An exposed strand edge poses a chemical problem: a binder must replace the water around its backbone groups while also accommodating the oily and charged side chains nearby. The site considered here, on a BrnT family toxin from Alphaproteobacteria, combines such a strand with aromatic and acidic residues. The binder is a nanobody, and both chains are numbered sequentially, without an antibody numbering scheme. All structures and outcomes are computed, not measured, and real binding may differ.

Target: MAEWDREKNRSNQAKHGVAFEDFERFNWEFAACFDIQCVDGEEREVWIGPIDDTLHVAVLTMRDDIERLISLRRATSREVELWRREF

Starting nanobody: QVQLVESGGGVVQAGGSLRLSCAASGSIRRINEMAWYRQAPGNVRRLVAAIKKIGNSANYEDSVRGRFTISRDNAENTVSLQMNSLKPEDTAIYYCNVETRTLLSGREDDSWGQGTQVTVSS

Predicted complex (target, then binder):
Amino acid sequence: MAEWDREKNRSNQAKHGVAFEDFERFNWEFAACFDIQCVDGEEREVWIGPIDDTLHVAVLTMRDDIERLISLRRATSREVELWRREF
Amino acid sequence: QVQLVESGGGVVQAGGSLRLSCAASGSIRRINEMAWYRQAPGNVRRLVAAIKKIGNSANYEDSVRGRFTISRDNAENTVSLQMNSLKPEDTAIYYCNVETRTLLSGREDDSWGQGTQVTVSS
Repeated sequence: MAEWDREKNRSNQAKHGVAFEDFERFNWEFAACFDIQCVDGEEREVWIGPIDDTLHVAVLTMRDDIERLISLRRATSREVELWRREF
Repeated sequence: QVQLVESGGGVVQAGGSLRLSCAASGSIRRINEMAWYRQAPGNVRRLVAAIKKIGNSANYEDSVRGRFTISRDNAENTVSLQMNSLKPEDTAIYYCNVETRTLLSGREDDSWGQGTQVTVSS
């Protein structure tokens, strides 16, 4: 569903230890939108949701009607707390 | 933006039933809550029933509890209101509403349907 840049996937793995391929298992049923950011006219959605048993934070944008994954990382304990208040 | 299309309104005798339906399209992934409101002549628009995406928990105005049932179909992105044991005081324009929400920024947006008339005759 979402697409990504190969170089961005490599840099994300270096920074966060998470491969973008893991996002294919992101469970939207238990996901919530944390924030919507607009940077230089580009809207970015920040989502929290489980991949397997671990909550992750994903940053997505829409380009030319294609959803693109920009960042993926494990949620912090504070972010897990916020998620639990909704679930 | 979320677009809403309502259907199912009409005229029915007291004691009868109607089922309202509302289909959502557009930016539906961020929908947090779907609801039905109603507005009788000379009154403000008031909540009838709401259902949260998360947990599918439903909430009802006291006067409709036990008679109305709100339900949601995620595959078709629709919300329905089954209205049983209708009374003349249920006569109103019924409006579909969706709320989108973010957890951190508290950013909330509402979208509204154009309304569907329900008339309950004695």

Each variant mutates the incumbent, the best binder so far, and is compared with it.

Problem. Binder R30 in CDR1 lies against target C33, I36 and W47 and forms a salt bridge with E45. L103 in CDR3 contacts target A32, F34 and E86, with backbone hydrogen bonds to C33 and F34. Does R30->N/L103->M confer improved predicted recognition?

Solution. No, predicted recognition worsens greatly, and no reliable pose emerges. Asparagine lacks arginine's reach and charge, and methionine lacks leucine's branching, so either could be responsible.

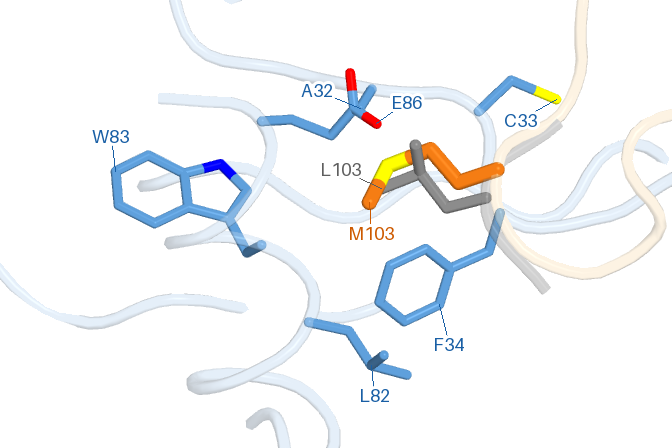
L103->M near target A32, F34 and E86, with the old side chain gray, the new one orange and target residues blue. These views use one predicted model apiece and draw its polar contacts as dashes; the text goes by what most predictions agree on, which may be fewer bonds.

Problem. Binder R30 pairs with target E45, while L104 in CDR3 touches target F34 and bonds to its backbone. Could you tell me if R30->K/L104->I has improved predicted binding?

Solution. No, predicted binding declines, and the placement is uncertain. Lysine keeps the charge but loses the flat guanidinium group, which may suit target W47. Isoleucine's branching beside the backbone could also matter.

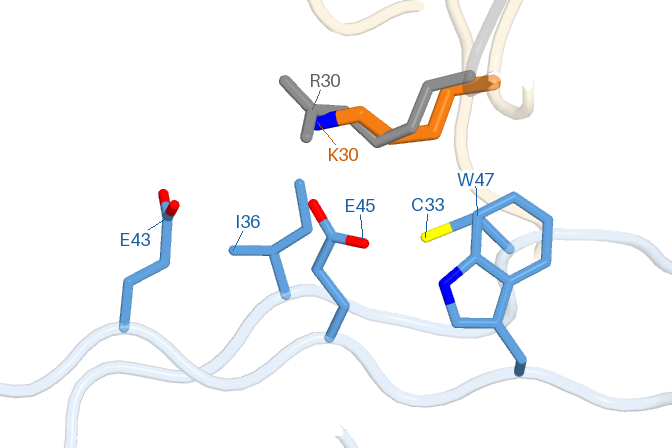
R30->K beside target C33, I36, E45 and W47.

Problem. Binder T102 in CDR3 rests on target D35 and I36, and L103 sits by A32, F34 and E86. Does T102->K/L103->F make a weaker predicted binder?

Solution. Yes, weaker in the prediction, with no dependable pose. Both replacements are larger and may crowd the strand, despite lysine's possible attraction to target D35.

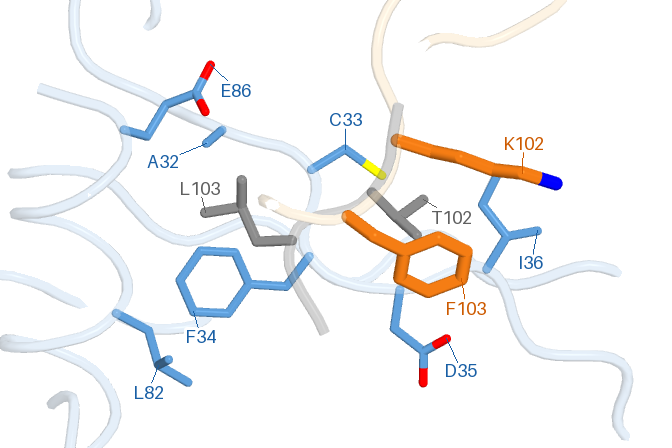
L103->F and T102->K along target A32 through I36.

Problem. Binder N56 in CDR2 has no lasting target contact, and T102 touches target D35 and I36. Does N56->R/T102->I reduce the modelled hold?

Solution. No, the modelled hold becomes firmer, and this variant becomes the incumbent. I102 keeps the same partners, R56 finds none, and binder I54 gains contact with target F30. Isoleucine may cover target I36 better, or added positive charge may suit the acidic surface; the two effects cannot be separated.

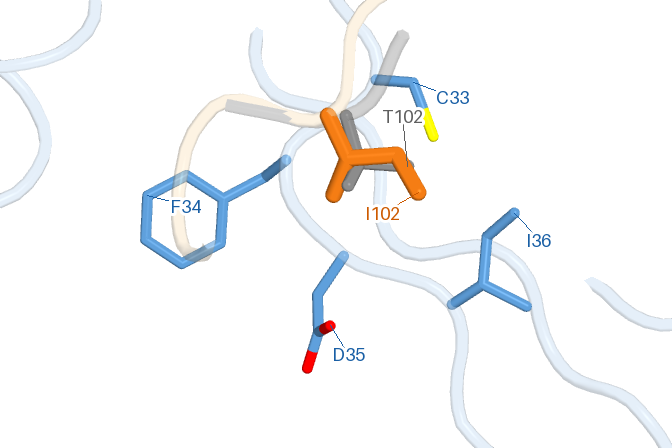
T102->I beside target D35 and I36.

Problem. Binder R101 in CDR3 leans on target E86 and forms a salt bridge with it, while I102 covers D35 and I36. Does R101->W/I102->V improve predicted affinity?

Solution. No, predicted affinity drops. V102 retains its partners, but W101 only grazes target C33 and E86. Losing the charge pair is a plausible cause, though valine also offers less surface.

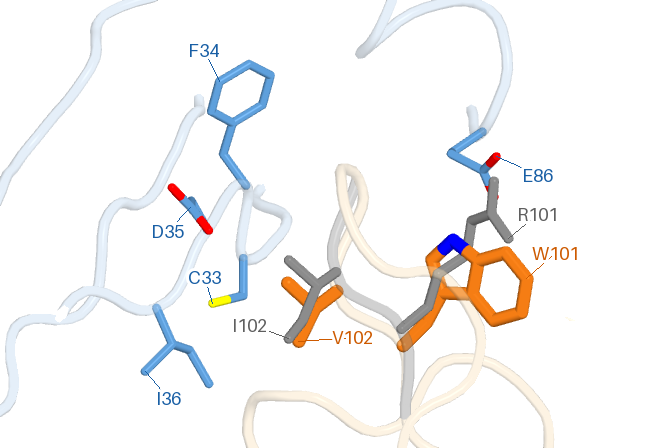
I102->V and R101->W near target D35, I36 and E86.

Problem. Binder K52 in CDR2 has no consistent partner. L104 touches target F34 and D35 and bonds to the F34 backbone. Does K52->R/L104->M improve modelled complementarity?

Solution. No, modelled binding worsens. M104 preserves leucine's contacts, and R52 adds a hydrogen bond to the backbone of target E86. These contacts leave the decline unexplained.

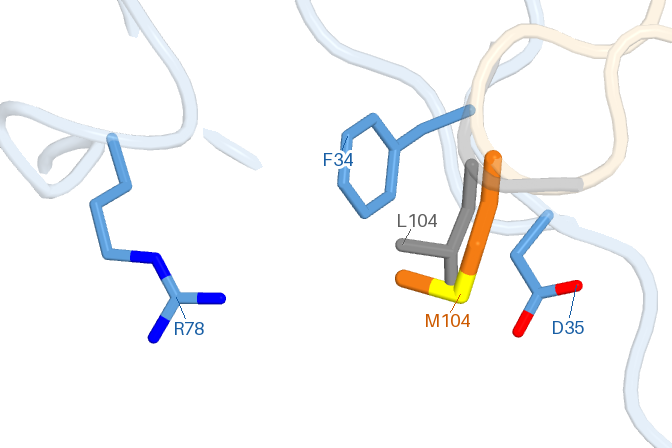
L104->M near target F34, D35 and R78.

Problem. Binder I54 in CDR2 lies against target F30 and F87, and L104 against F34 and D35. Does I54->A/L104->I confer improved predicted recognition?

Solution. No; predicted recognition is about the same, and the incumbent stays. Both replacements keep their partners, including the backbone bond to target F34. Barring offsetting effects, both positions seem to allow some variation, which casts more suspicion on R30->K in the earlier pairing with L104->I.

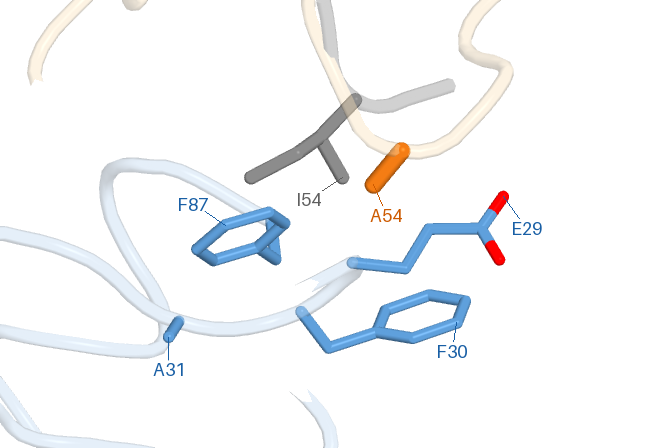
I54->A beside target F30 and F87.

Problem. Binder E99 in CDR3 makes no persistent target contact, while L104 meets target F34 and D35. Against the incumbent, has E99->R/L104->M improved predicted binding?

Solution. Yes, predicted binding improves greatly, and both mutations enter the incumbent. M104 keeps the same contacts, R99 has no steady partner, and binder framework residue N74 gains a hydrogen bond to target E29. Because L104->M also appears in a losing variant, the charge reversal is a tempting explanation, perhaps easing repulsion from the acidic target. Neither mutation is tested alone, however.

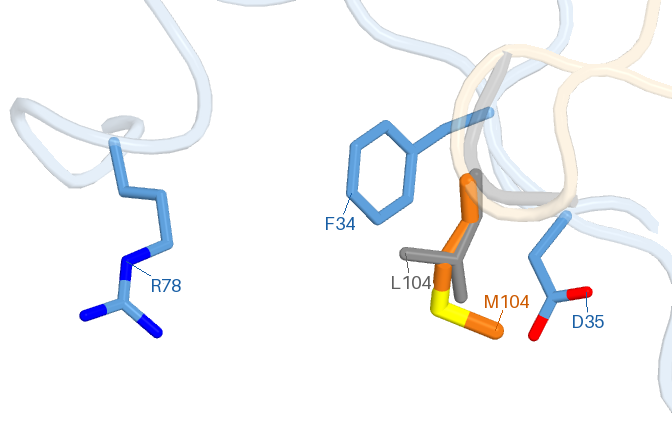
L104->M alongside target F34 and D35.

Problem. Binder I102 covers target D35 and I36. L103 contacts A32, F34 and E86 and bonds to the C33 backbone. Does I102->T/L103->F make a weaker predicted binder?

Solution. Yes, much weaker in the prediction, and no trustworthy pose remains. Threonine is compatible with the starting pose, whereas both variants containing F103 lack a clear one. The ring may be too bulky here.

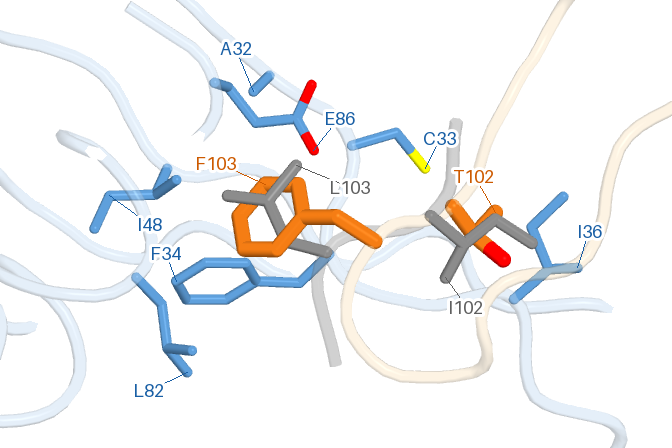
L103->F and I102->T near target A32, F34, I36 and E86.

Problem. Binder R30 spans target C33, I36, W47 and E45, and N32 in CDR1 hydrogen-bonds to target E86. Does R30->T/N32->Y reduce the modelled hold?

Solution. Yes, the modelled hold is sharply reduced. T30 reaches only target C33, and Y32 merely brushes E86. The loss of a salt bridge, a hydrogen bond and surrounding packing probably explains it.

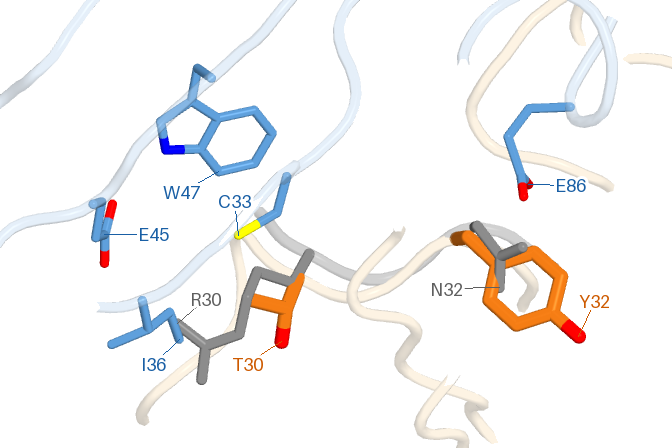
R30->T and N32->Y near target C33, E45, W47 and E86.

Problem. Binder K52 now skims target E86 and F87, while R56 has no stable partner. Can you say whether K52->N/R56->L improves predicted affinity?

Solution. No, predicted affinity drops. Neither replacement engages the target, and hydrogen bonds vanish from binder K53 to the target W28 backbone and from binder N74 to target E29. Removing two positive charges may lessen attraction, or CDR2 may settle differently.

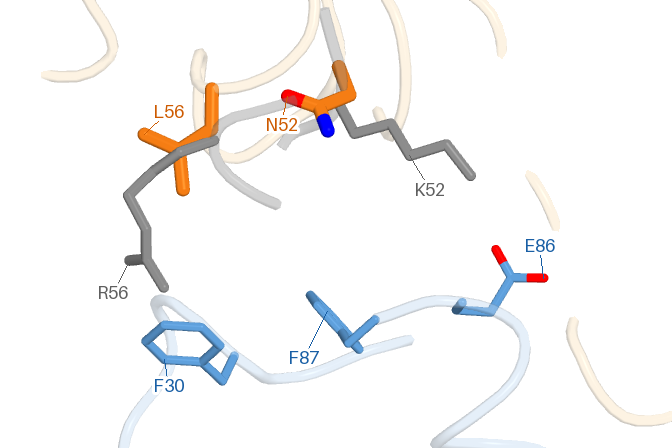
K52->N and R56->L near target F30, E86 and F87.

Problem. Binder R29 in CDR1 rests on target W28 and W47 and forms a salt bridge with E67, while I54 contacts F30 and F87. Does R29->M/I54->F improve modelled complementarity?

Solution. No, modelled binding worsens greatly, and the pose shifts. M29 moves to target E45, L60, T61 and M62, while F54 takes over W28, W47 and E67. Binder R30 loses target C33, E45 and W47. The new ring may compete for the site that arginine vacates.

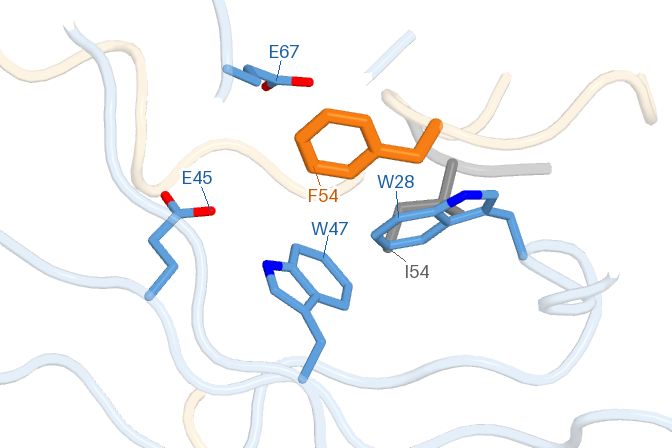
I54->F near target W28, W47 and E67, with the old binder superposed on the new pose.

Problem. Binder R29 joins target W28, W47 and E67, and M104 lies along F34 and D35. Does R29->Y/M104->K confer improved predicted recognition?

Solution. No, predicted recognition is far poorer, without a credible pose. Tyrosine cannot replace the salt bridge, and lysine puts a charge beside target F34; either could be costly.

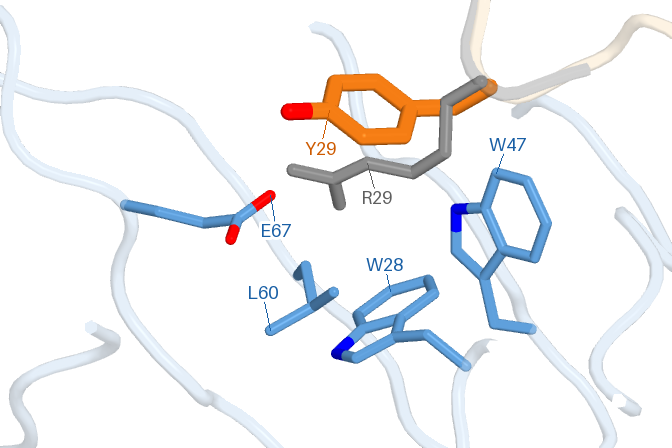
R29->Y near target W28, W47 and E67, with the variant superposed on the earlier pose.

Problem. Binder R29 links the target's W28 and W47 rings with E67, and I102 touches D35 and I36. Does the R29->S/I102->T version have improved predicted binding?

Solution. No, predicted binding declines, and the binder repositions. S29 hydrogen-bonds to target E43, and T102 adds C33 to its contacts. Binder N32, K52 and I54 pick up target I36, W47 and E45, respectively, but binder R30 loses C33, I36 and its salt bridge. This suggests that R29 helps set the orientation.

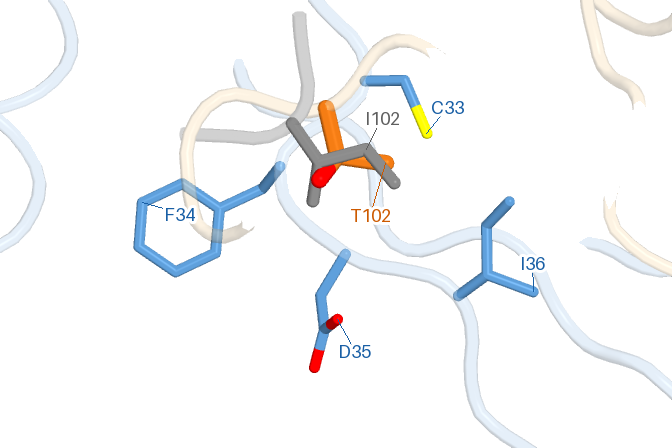
I102->T beside target C33, D35 and I36.

Problem. Binder R29 contacts target W28, W47 and E67, and I54 meets F30 and F87. Does R29->M/I54->V make a weaker predicted binder?

Solution. Yes, considerably weaker in the prediction. M29 keeps both tryptophans but loses the salt bridge, while V54 keeps its partners and adds target E29. Binder R30 gains packing against target E45, but binder K53 loses its bonds to the target W28 and A31 backbone. Since alanine seems tolerated at 54, the missing arginine is the likelier cause.

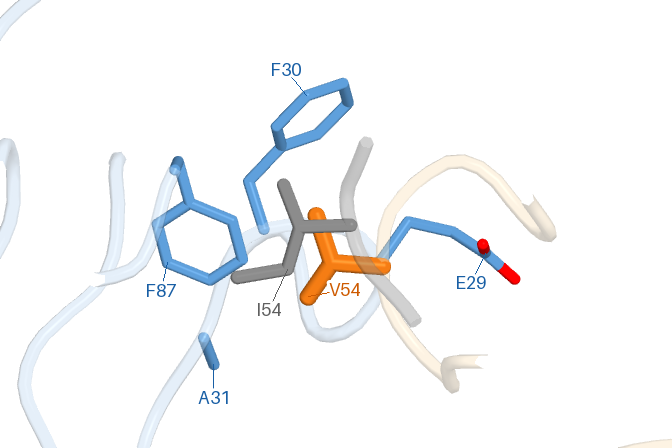
I54->V beside target E29, F30 and F87.

Problem. Binder K53 in CDR2 hydrogen-bonds to the backbone of target W28 and A31, and R101 pairs with target E86. Does K53->Y/R101->H reduce the modelled hold?

Solution. Yes, the modelled hold is much reduced. Y53 has no steady contact, and H101 offers E86 a hydrogen bond in place of a salt bridge. Binder R30 shifts from target C33 toward E43 and E45, while binder I54 loses target F30 and binder N74 loses target E29. Giving up two charged anchors probably loosens the fit.

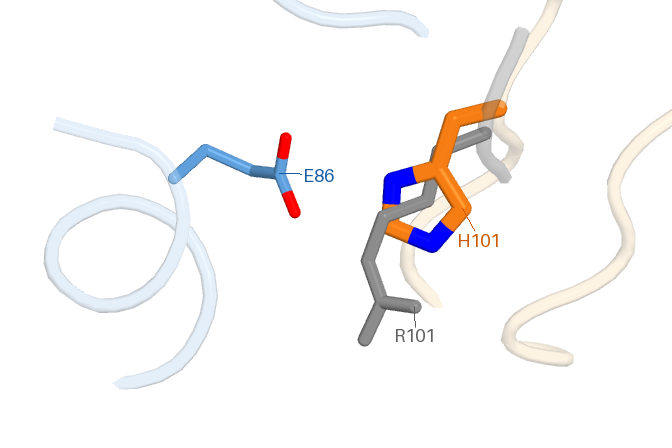
R101->H beside target E86.

The best design overall carries N56->R/E99->R/T102->I/L104->M. It is predicted to bind far better than the start, with moderate confidence in its interface.

Final nanobody: QVQLVESGGGVVQAGGSLRLSCAASGSIRRINEMAWYRQAPGNVRRLVAAIKKIGRSANYEDSVRGRFTISRDNAENTVSLQMNSLKPEDTAIYYCNVRTRILMSGREDDSWGQGTQVTVSS

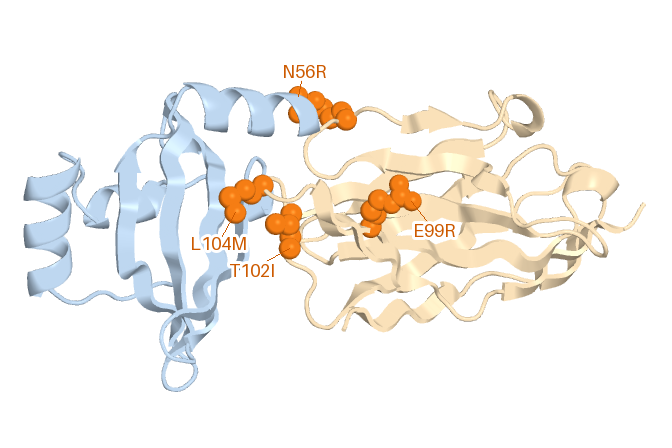
The final complex, with the target pale blue, the binder pale orange and side chains that differ from the start as orange spheres.

The predictions favor binder arginines at 29 and 30, which combine packing around target W47 with salt bridges to E67 and E45, and at 101, facing target E86. They also favor keeping binder K53 against the target's W28 and A31 backbone and binder N32 by target E86. Along the target strand, the preferred side chains are nonpolar and nonaromatic: isoleucine at 102, leucine at 103 and methionine at 104, the last two bonding through their backbones to target C33 and F34. Binder position 54 appears to suit a small or medium aliphatic residue against target F30 and F87.

Positive charge at binder 56 and 99 accompanies predicted gains without steady contacts, although every mutation is paired, so individual credit remains an inference. The predictions argue against replacing the anchoring arginines, even with lysine at 30, against aromatic rings at 53, 54 or 103, and against assuming that a new contact means tighter binding.